A minibinder for a YbaB/EbfC family protein

The target was a YbaB/EbfC family DNA-binding protein from Nonomuraea.

Target sequence: MNESGSFDPELDRLVAEFRAEAQPLSDVIGQVNEIQGEAASAGGKVVVRVAPSGELLGLRIDRRAMRMGSEDLAEAIMDAARQAMMDAGRKTMQVAKPYLDLE

Starting binder sequence: SILSLPEFARARRFLPGADPRAVITQHRLYLREQRQLNRFRRKARRALAERGQGTSENVEALFQ

Computed backbone of the complex, before any changes:
């Protein structure tokens, strides 16, 4: 195999064919990797963002939410997180649906 | 439902905290990617074998 100054035409065509066939799937995977699920609780005063993996990406607590007792605030955070995870799931499925047969 | 699928149970082990829709979708995308790669690995190995170069190392070098 000559790798420096000339291509093996059959192998080059095979790699090009692979890249062209793989492009739509690669694009979908890239789009999924950029998805963030987002949800709010406590009347919008608690906002959570998560990756499709469930990884916490952001948490915002409005100063006015600090009037809640600590247990109520913790519950609001967990509620927003669960809803953000569901939002990420919906977005992930929507992006992949045209490529995959998912409902 | 998604929760009843056997592939969901297997995929959840990789994404234990994620929503079921994200779990199954990412798992199916991963499997499709692996199937595409393996199909082209087989074609590449055949083409390289016709040249006496059909080793796994040479196949993987094409996809760097």
């Amino acid at each position: 195999m000559n790798e420096s100054g000339s291509f093996d035409p059959e192998l080059d065509r095979l790699v090009a064919e692979f890249r062209a066939e793989a492009q739509p799937l690669s694009d979908v995977i890239g789009q999924v990797n950029e998805i963030q699920g987002e949800a709010a609780s406590a009347g919008g005063k608690v906002v959570v963002r998560v990756a499709p993996s469930g990884e916490l990406l952001g948490l915002r607590i409005d100063r006015r939410a600090m009037r809640m007792g600590s247990e109520d605030l913790a519950e609001a955070i967990m509620d927003a997180a669960r809803q953000a995870m569901m939002d990420a799931g919906r977005k992930t499925m929507q992006v992949a649906k045209p490529y995959l047969d998912l409902e | 439902s998604i929760l009843s699928l056997p592939e969901f149970a297997r995929a959840r082990r990789f994404l234990p905290g994620a929503d079921p829709r994200a779990v199954i979708t990412q798992h199916r995308l991963y499997l499709r990617e692996q199937r595409q790669l393996n199909r082209f690995r087989r074609k590449a190995r055949r083409a390289l074998a016709e040249r006496g170069q059909g080793t796994s190392e040479n196949v993987e070098a094409l996809f760097q």

No experiment stands behind the structures or binding outcomes described here; all are computed predictions.

The first mutant carried E33Y, and its predicted affinity stayed about level with that of the starting design. Glutamate and tyrosine at this position in the binder's second helix both rested against target L25, suggesting that the contact did not require a charge. Binder L29 added contacts with target L25 and Y99, to no evident benefit. The starting design remained the current lead.

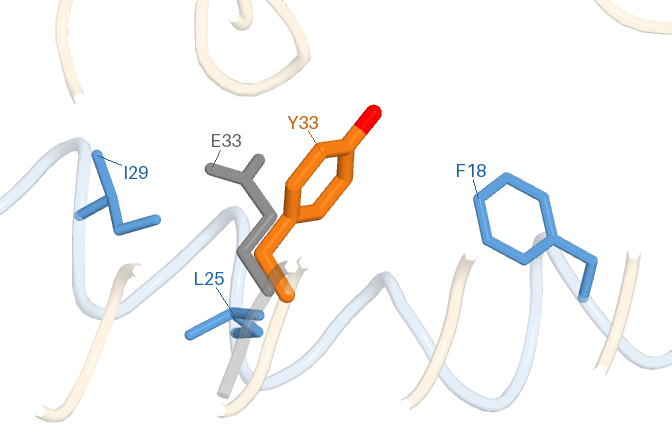
E33Y beside target F18, L25 and I29, with the old side chain in gray, the new one in orange and target residues in blue. Dashes in these pictures mark polar contacts in a single prediction; only those that persist from model to model count as bonds in the text.

The pair Q26K and L29D was predicted to be strongly affinity-reducing. In the current lead, binder Q26 met target V32, while binder L29 sat among target V28, I29, A96 and L100. The mutant could not be placed reliably. Burying a carboxylate in that nonpolar patch would probably be costly, although the lysine may have contributed.

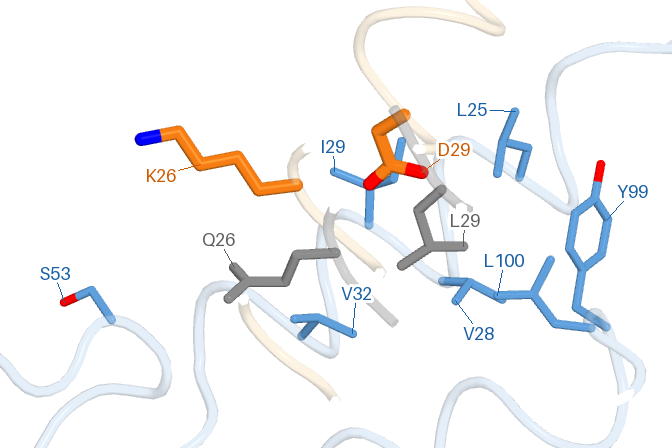
L29D and Q26K, laid onto the current lead's pose, near target V28, I29, V32 and L100.

Introducing F40H, A44K and L48K into the second helix sharply lowered predicted affinity. The original residues faced a hydrophobic stripe formed by target L11, L14 and F18, with the alanine only grazing it. No dependable pose emerged for the mutant, plausibly because polar and charged side chains cover such a surface poorly.

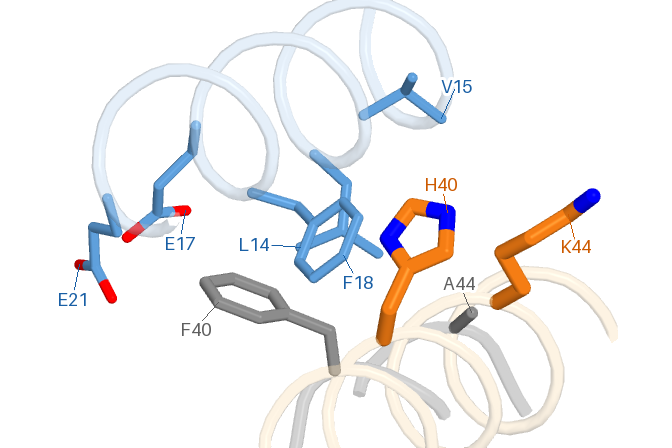
F40H and A44K, laid onto the current lead's pose, near target L14, V15 and F18.

R21M with R39H made little difference to predicted complex formation. Binder M21 kept the arginine's packing against target G89 and M93 and removed a positive charge near target R90, while binder H39 gave up a salt bridge to target E21. The effects may have cancelled, or both may have been small. Neither mutation was kept.

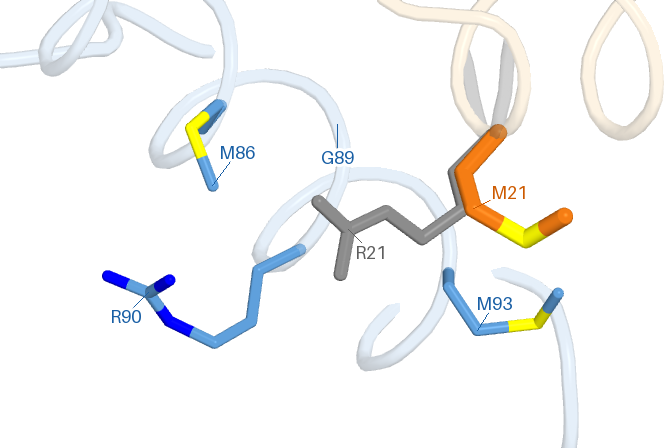
R21M beside target M86, G89, R90 and M93.

Following A18E, T25F and R39H, the modelled complex was far less stable. Binder position 18 remained marginal, and position 39 again lost its salt bridge. Where binder T25 had touched target T92, the phenylalanine reached target A96 and L100, and binder D19 and R21 lost contacts around target G89. The bulky ring may have displaced this end of the binder.

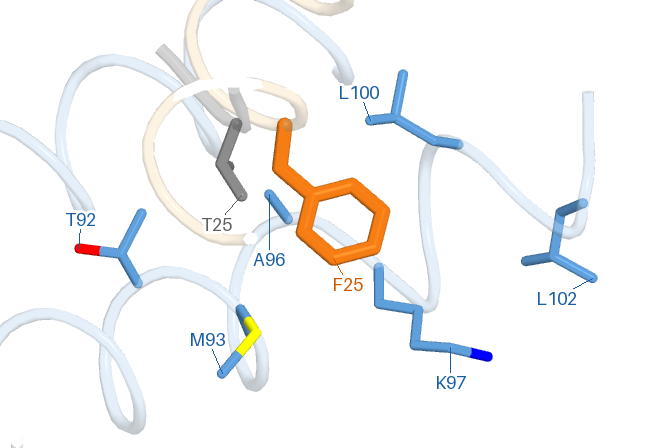
T25F among target T92, M93, A96 and L100.

Relative to the current lead, predicted affinity fell steeply after A22L and T25F. Both larger side chains gained partners: binder L22 added target T92, and binder F25 added target V32, A96 and L100. Yet binder D19 and R21 lost the same contacts as in the previous mutant, suggesting that extra bulk early in the second helix came at its neighbours' expense.

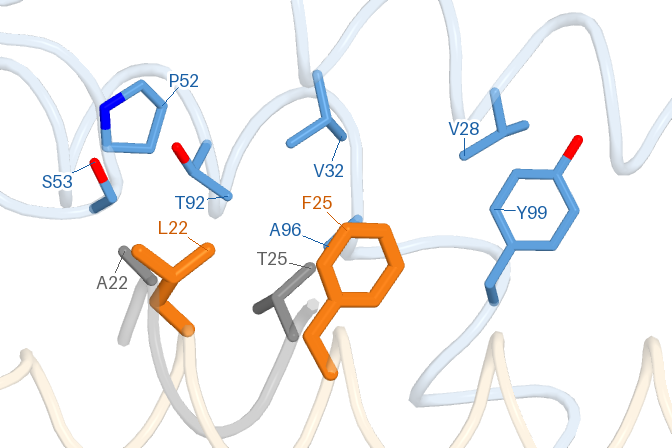
T25F and A22L near target V32, P52, T92 and A96.

Q26V together with R39K was computed to be severely affinity-reducing. Binder Q26 had lain against target V32, and binder R39 had paired with target E21. The mutant had no trustworthy pose, so contacts could not explain the size of the loss. Valine's low helix propensity was one possible cause.

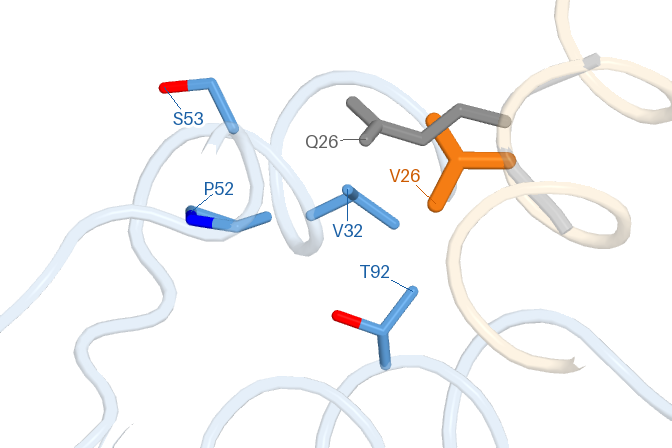
Q26V near target V32, P52, S53 and T92.

Putting T25K and L62Y into the binder greatly lowered its expected affinity. Binder T25 had rested on target T92, whereas L62, in the binder's third helix, only brushed target V15. No reliable arrangement was found. Like phenylalanine, lysine may have been too large for position 25, though neither was tested alone.

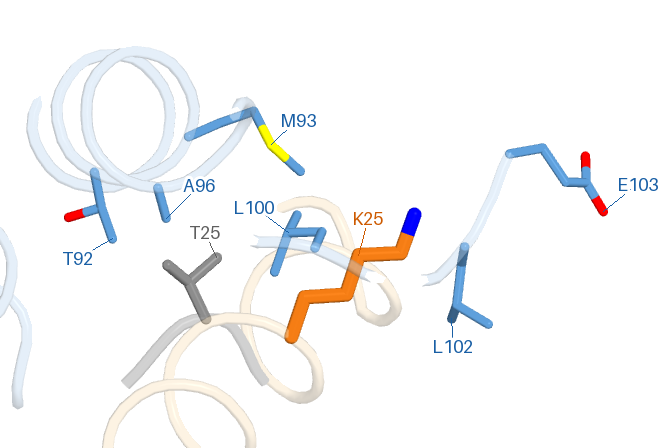
T25K near target T92, M93, A96 and L100.

For A18M, R39Y and F40M, the predicted consequence was a large loss in complex formation. The mutations enlarged a peripheral loop residue, removed the charge that paired with target E21, and replaced the ring lying on target L14 and F18. The new pose was uncertain, but flexible methionine may have been a poor substitute for that flat aromatic surface.

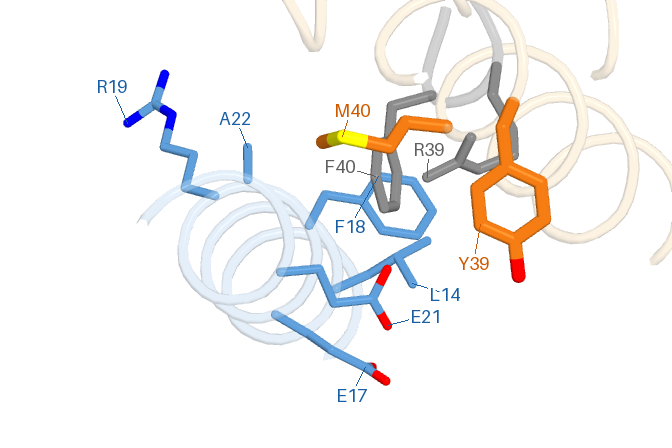
F40M and R39Y near target L14, E17, F18 and E21.

With D19E, E33V and K43M, the complex was predicted to be much less stable. Binder D19 had contacted target M86 and G89, binder E33 had touched target L25, and binder K43 had formed a salt bridge with target E17. Methionine could not preserve that bridge, but without a credible pose the loss could not be assigned to any one mutation.

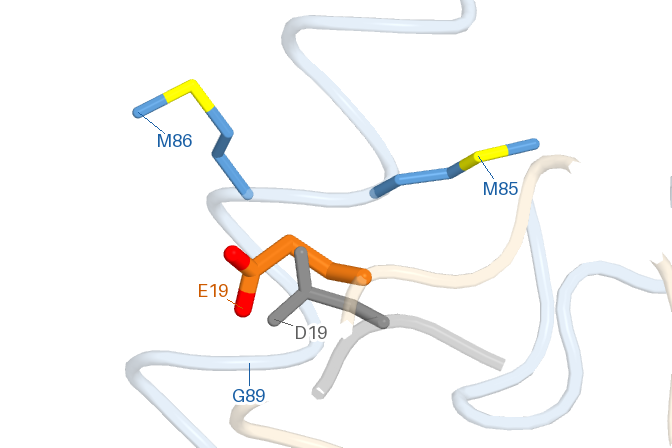
D19E near target M85, M86 and G89.

Predicted affinity increased following R32I and S56D, and this mutant replaced the starting design as the current lead. Binder R32 had touched target L25 and Y99 and hydrogen-bonded to the latter's backbone. Isoleucine instead lay against target Y99 and E103, while binder L29 gained target L25 and Y99. Position 56, in the binder's third helix, made no lasting contact before or after. Better nonpolar packing was thus the likelier explanation, although the mutations were not separated.

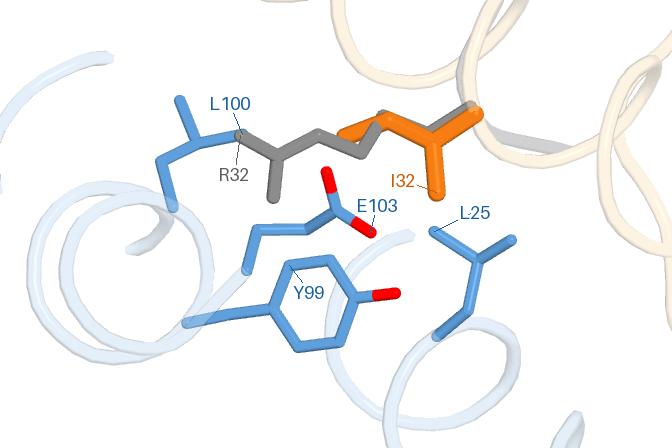
R32I beside target L25, Y99, L100 and E103.

R13G alone was predicted to be affinity-enhancing and was carried forward. This binder loop position scarcely reached target S53 with either residue, so direct contact did not explain the gain. Glycine may have let the loop settle more comfortably; farther away, binder L29 picked up contact with target I29.

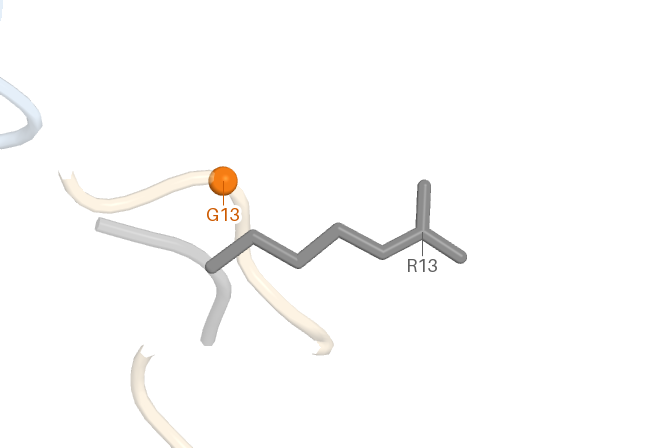
R13G, with no target residue close enough to be drawn.

Introducing L37P lowered the computed affinity. Leucine had packed against target F18, which proline hardly reached. Binder Q36 also traded its hydrogen bond to target Y99 for one to the backbone of target E21. Proline lacks the amide hydrogen needed within a helix, so it probably distorted the second helix as well as removing packing.

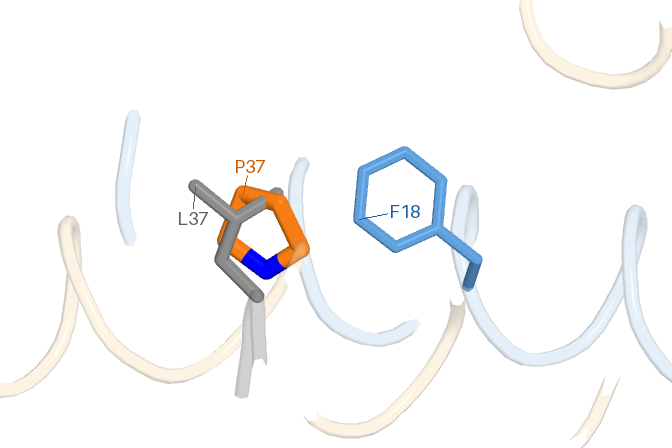
L37P beside target F18.

The combination L29D, L37M and L48E brought a large predicted loss in complex formation. In the current lead, binder L29 nestled among target L25, V28, I29, Y99 and L100, while the other two leucines covered target F18 and L11. The mutant had no convincing pose. As with the earlier L29D mutant, placing charge against hydrophobic surface was the likely problem.

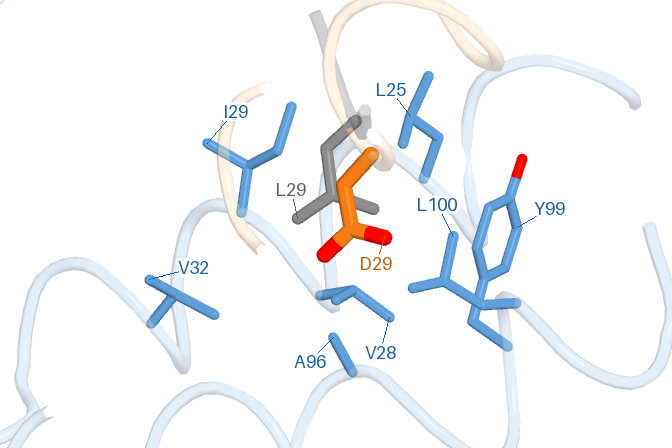
L29D, laid onto the current lead's pose, among target L25, V28, I29, Y99 and L100.

After A9L and A47L, the modelled complex was about equally stable, and the current lead was retained. Position 9, in the binder's first helix, made no steady contact in either form. Binder L47 packed against target E10, L11 and L14, which alanine had only skimmed, but binder F14 lost target P52 and binder F40 shifted its contacts. The added packing gave no net advantage.

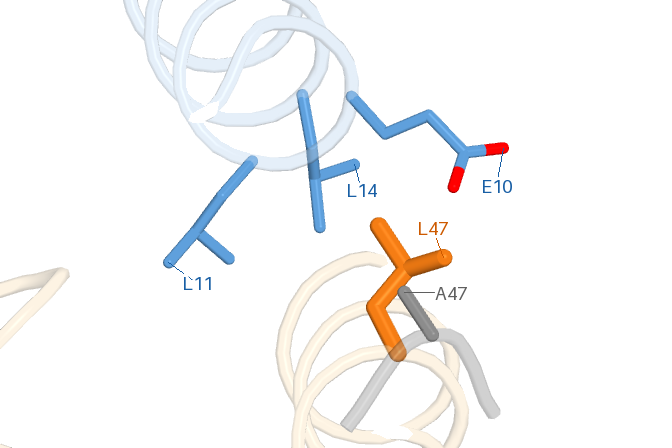
A47L beside target E10, L11 and L14.

Against the current lead, expected affinity decreased with D19Y, R21L and R51E. Binder Y19 lost the aspartate's contacts with target M86 and G89, and binder L21 lost the arginine's hydrogen bond to the backbone of target M86. Reversing the charge at binder position 51 removed salt bridges to target D8 and E10. Both ends of the interface thus gave up interactions, and either could have accounted for the decline.

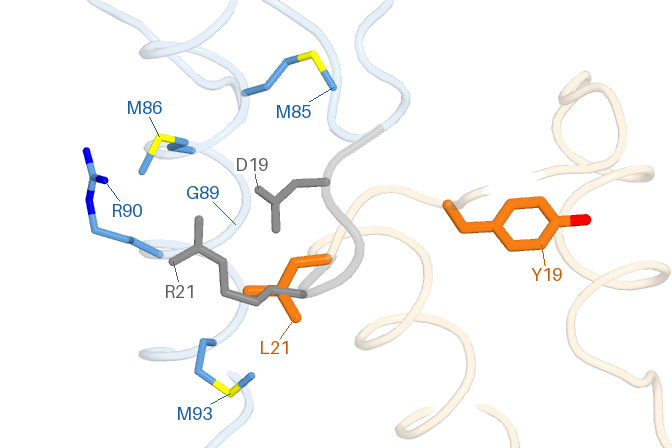
R21L and D19Y near target M86, G89, R90 and M93.

A22L combined with I32K was affinity-reducing in the prediction. Binder L22 reached beyond target P52 to A88, G89 and T92, but binder A18, D19 and R21 lost contacts, echoing the earlier A22L mutant. Binder K32 touched target L25 and Y99, much as arginine had. Crowding near the loop and the return of a positive charge beside nonpolar residues were both plausible causes.

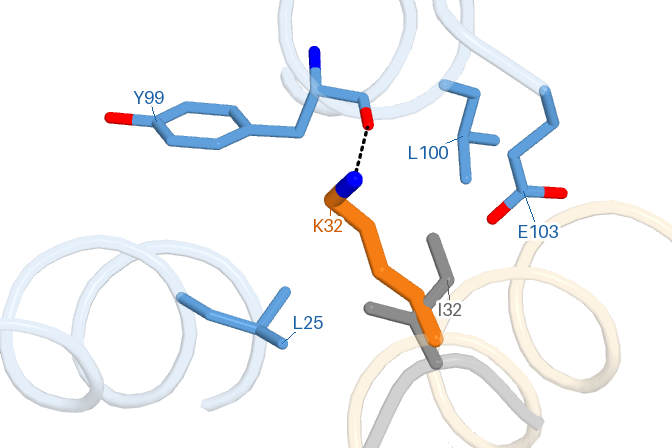
I32K beside target L25, Y99, L100 and E103.

Introducing K43R, E50R and F63L raised predicted affinity, and the mutant became the current lead. Binder R43 preserved the contacts with target L14 and E17, and binder L63 still met target F18. Binder E50 had sat close to the like-charged target E10, whereas arginine formed a salt bridge with it. That reversal was the most apparent benefit, though it was not isolated, and bridges from binder R39 to target E21 and binder R51 to target E10 were lost.

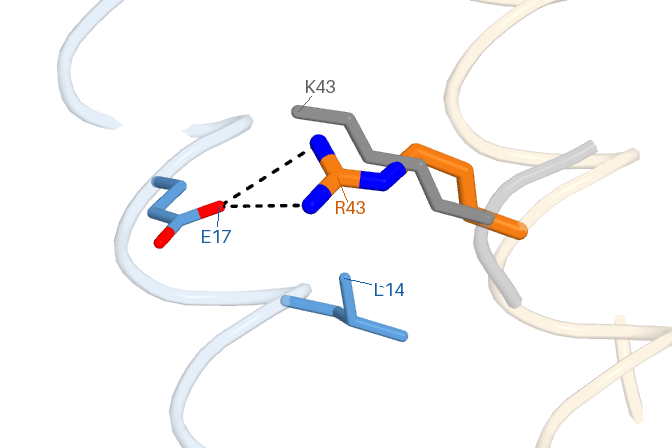
K43R beside target L14 and E17.

F14N, R28D and R51K led to a predicted loss in complex formation and were not kept. Binder F14 had covered target P52 and S53, and binder R28 had leaned on target L100; neither replacement held a steady contact. Binder L15 also lost its backbone hydrogen bond to target S53. Since binder K51 retained the salt bridge to target D8, the other two mutations seemed likelier causes.

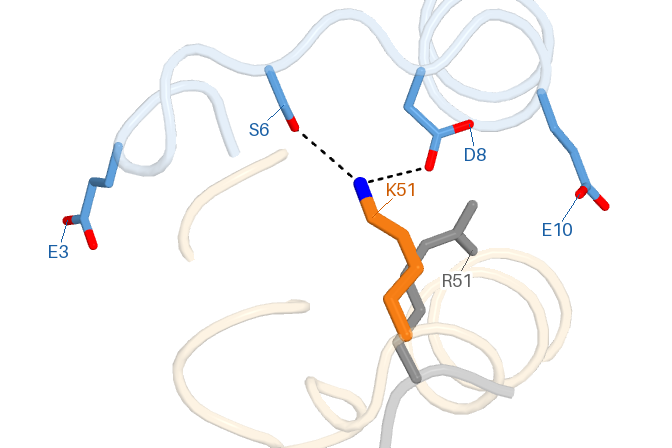
R51K near target E3, S6, D8 and E10.

The best design overall carried R13G, R32I, K43R, E50R, S56D and F63L. It was predicted to bind far better than the starting design, with a confidently modelled interface.

Its sequence was: SILSLPEFARARGFLPGADPRAVITQHRLYLIEQRQLNRFRRRARRALARRGQGTDENVEALLQ

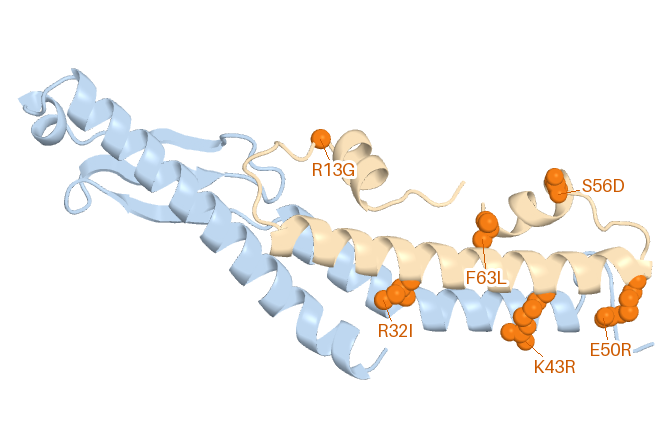
The whole final complex, with the target in pale blue, the binder in pale orange and side chains that differ from the start as orange spheres.

The predictions favored a binder whose long second helix presented a hydrophobic face to the target. Binder L29 occupied the patch around target L25, V28, I29 and L100, with binder I32 beside target Y99. Binder L37, F40 and L48 covered the stripe running from target F18 to L11. Alongside, the preferred design matched acidic residues with positive charge, pairing binder R43, R50 and R51 with target E17, E10 and D8, respectively. At the other end, it had glycine at binder position 13, binder F14 and L15 against the target loop around S53, and binder D19 and R21 against target M86 and G89.

The predictions disfavored charged or polar replacements at binder positions 29, 40 and 48, proline at 37, and bulky residues at 22 and 25, where new contacts tended to accompany the loss of existing ones. Apart from glycine at 13 and the avoidance of proline at 37, these preferences were inferred from modelled contacts and from mutants carrying several changes at once.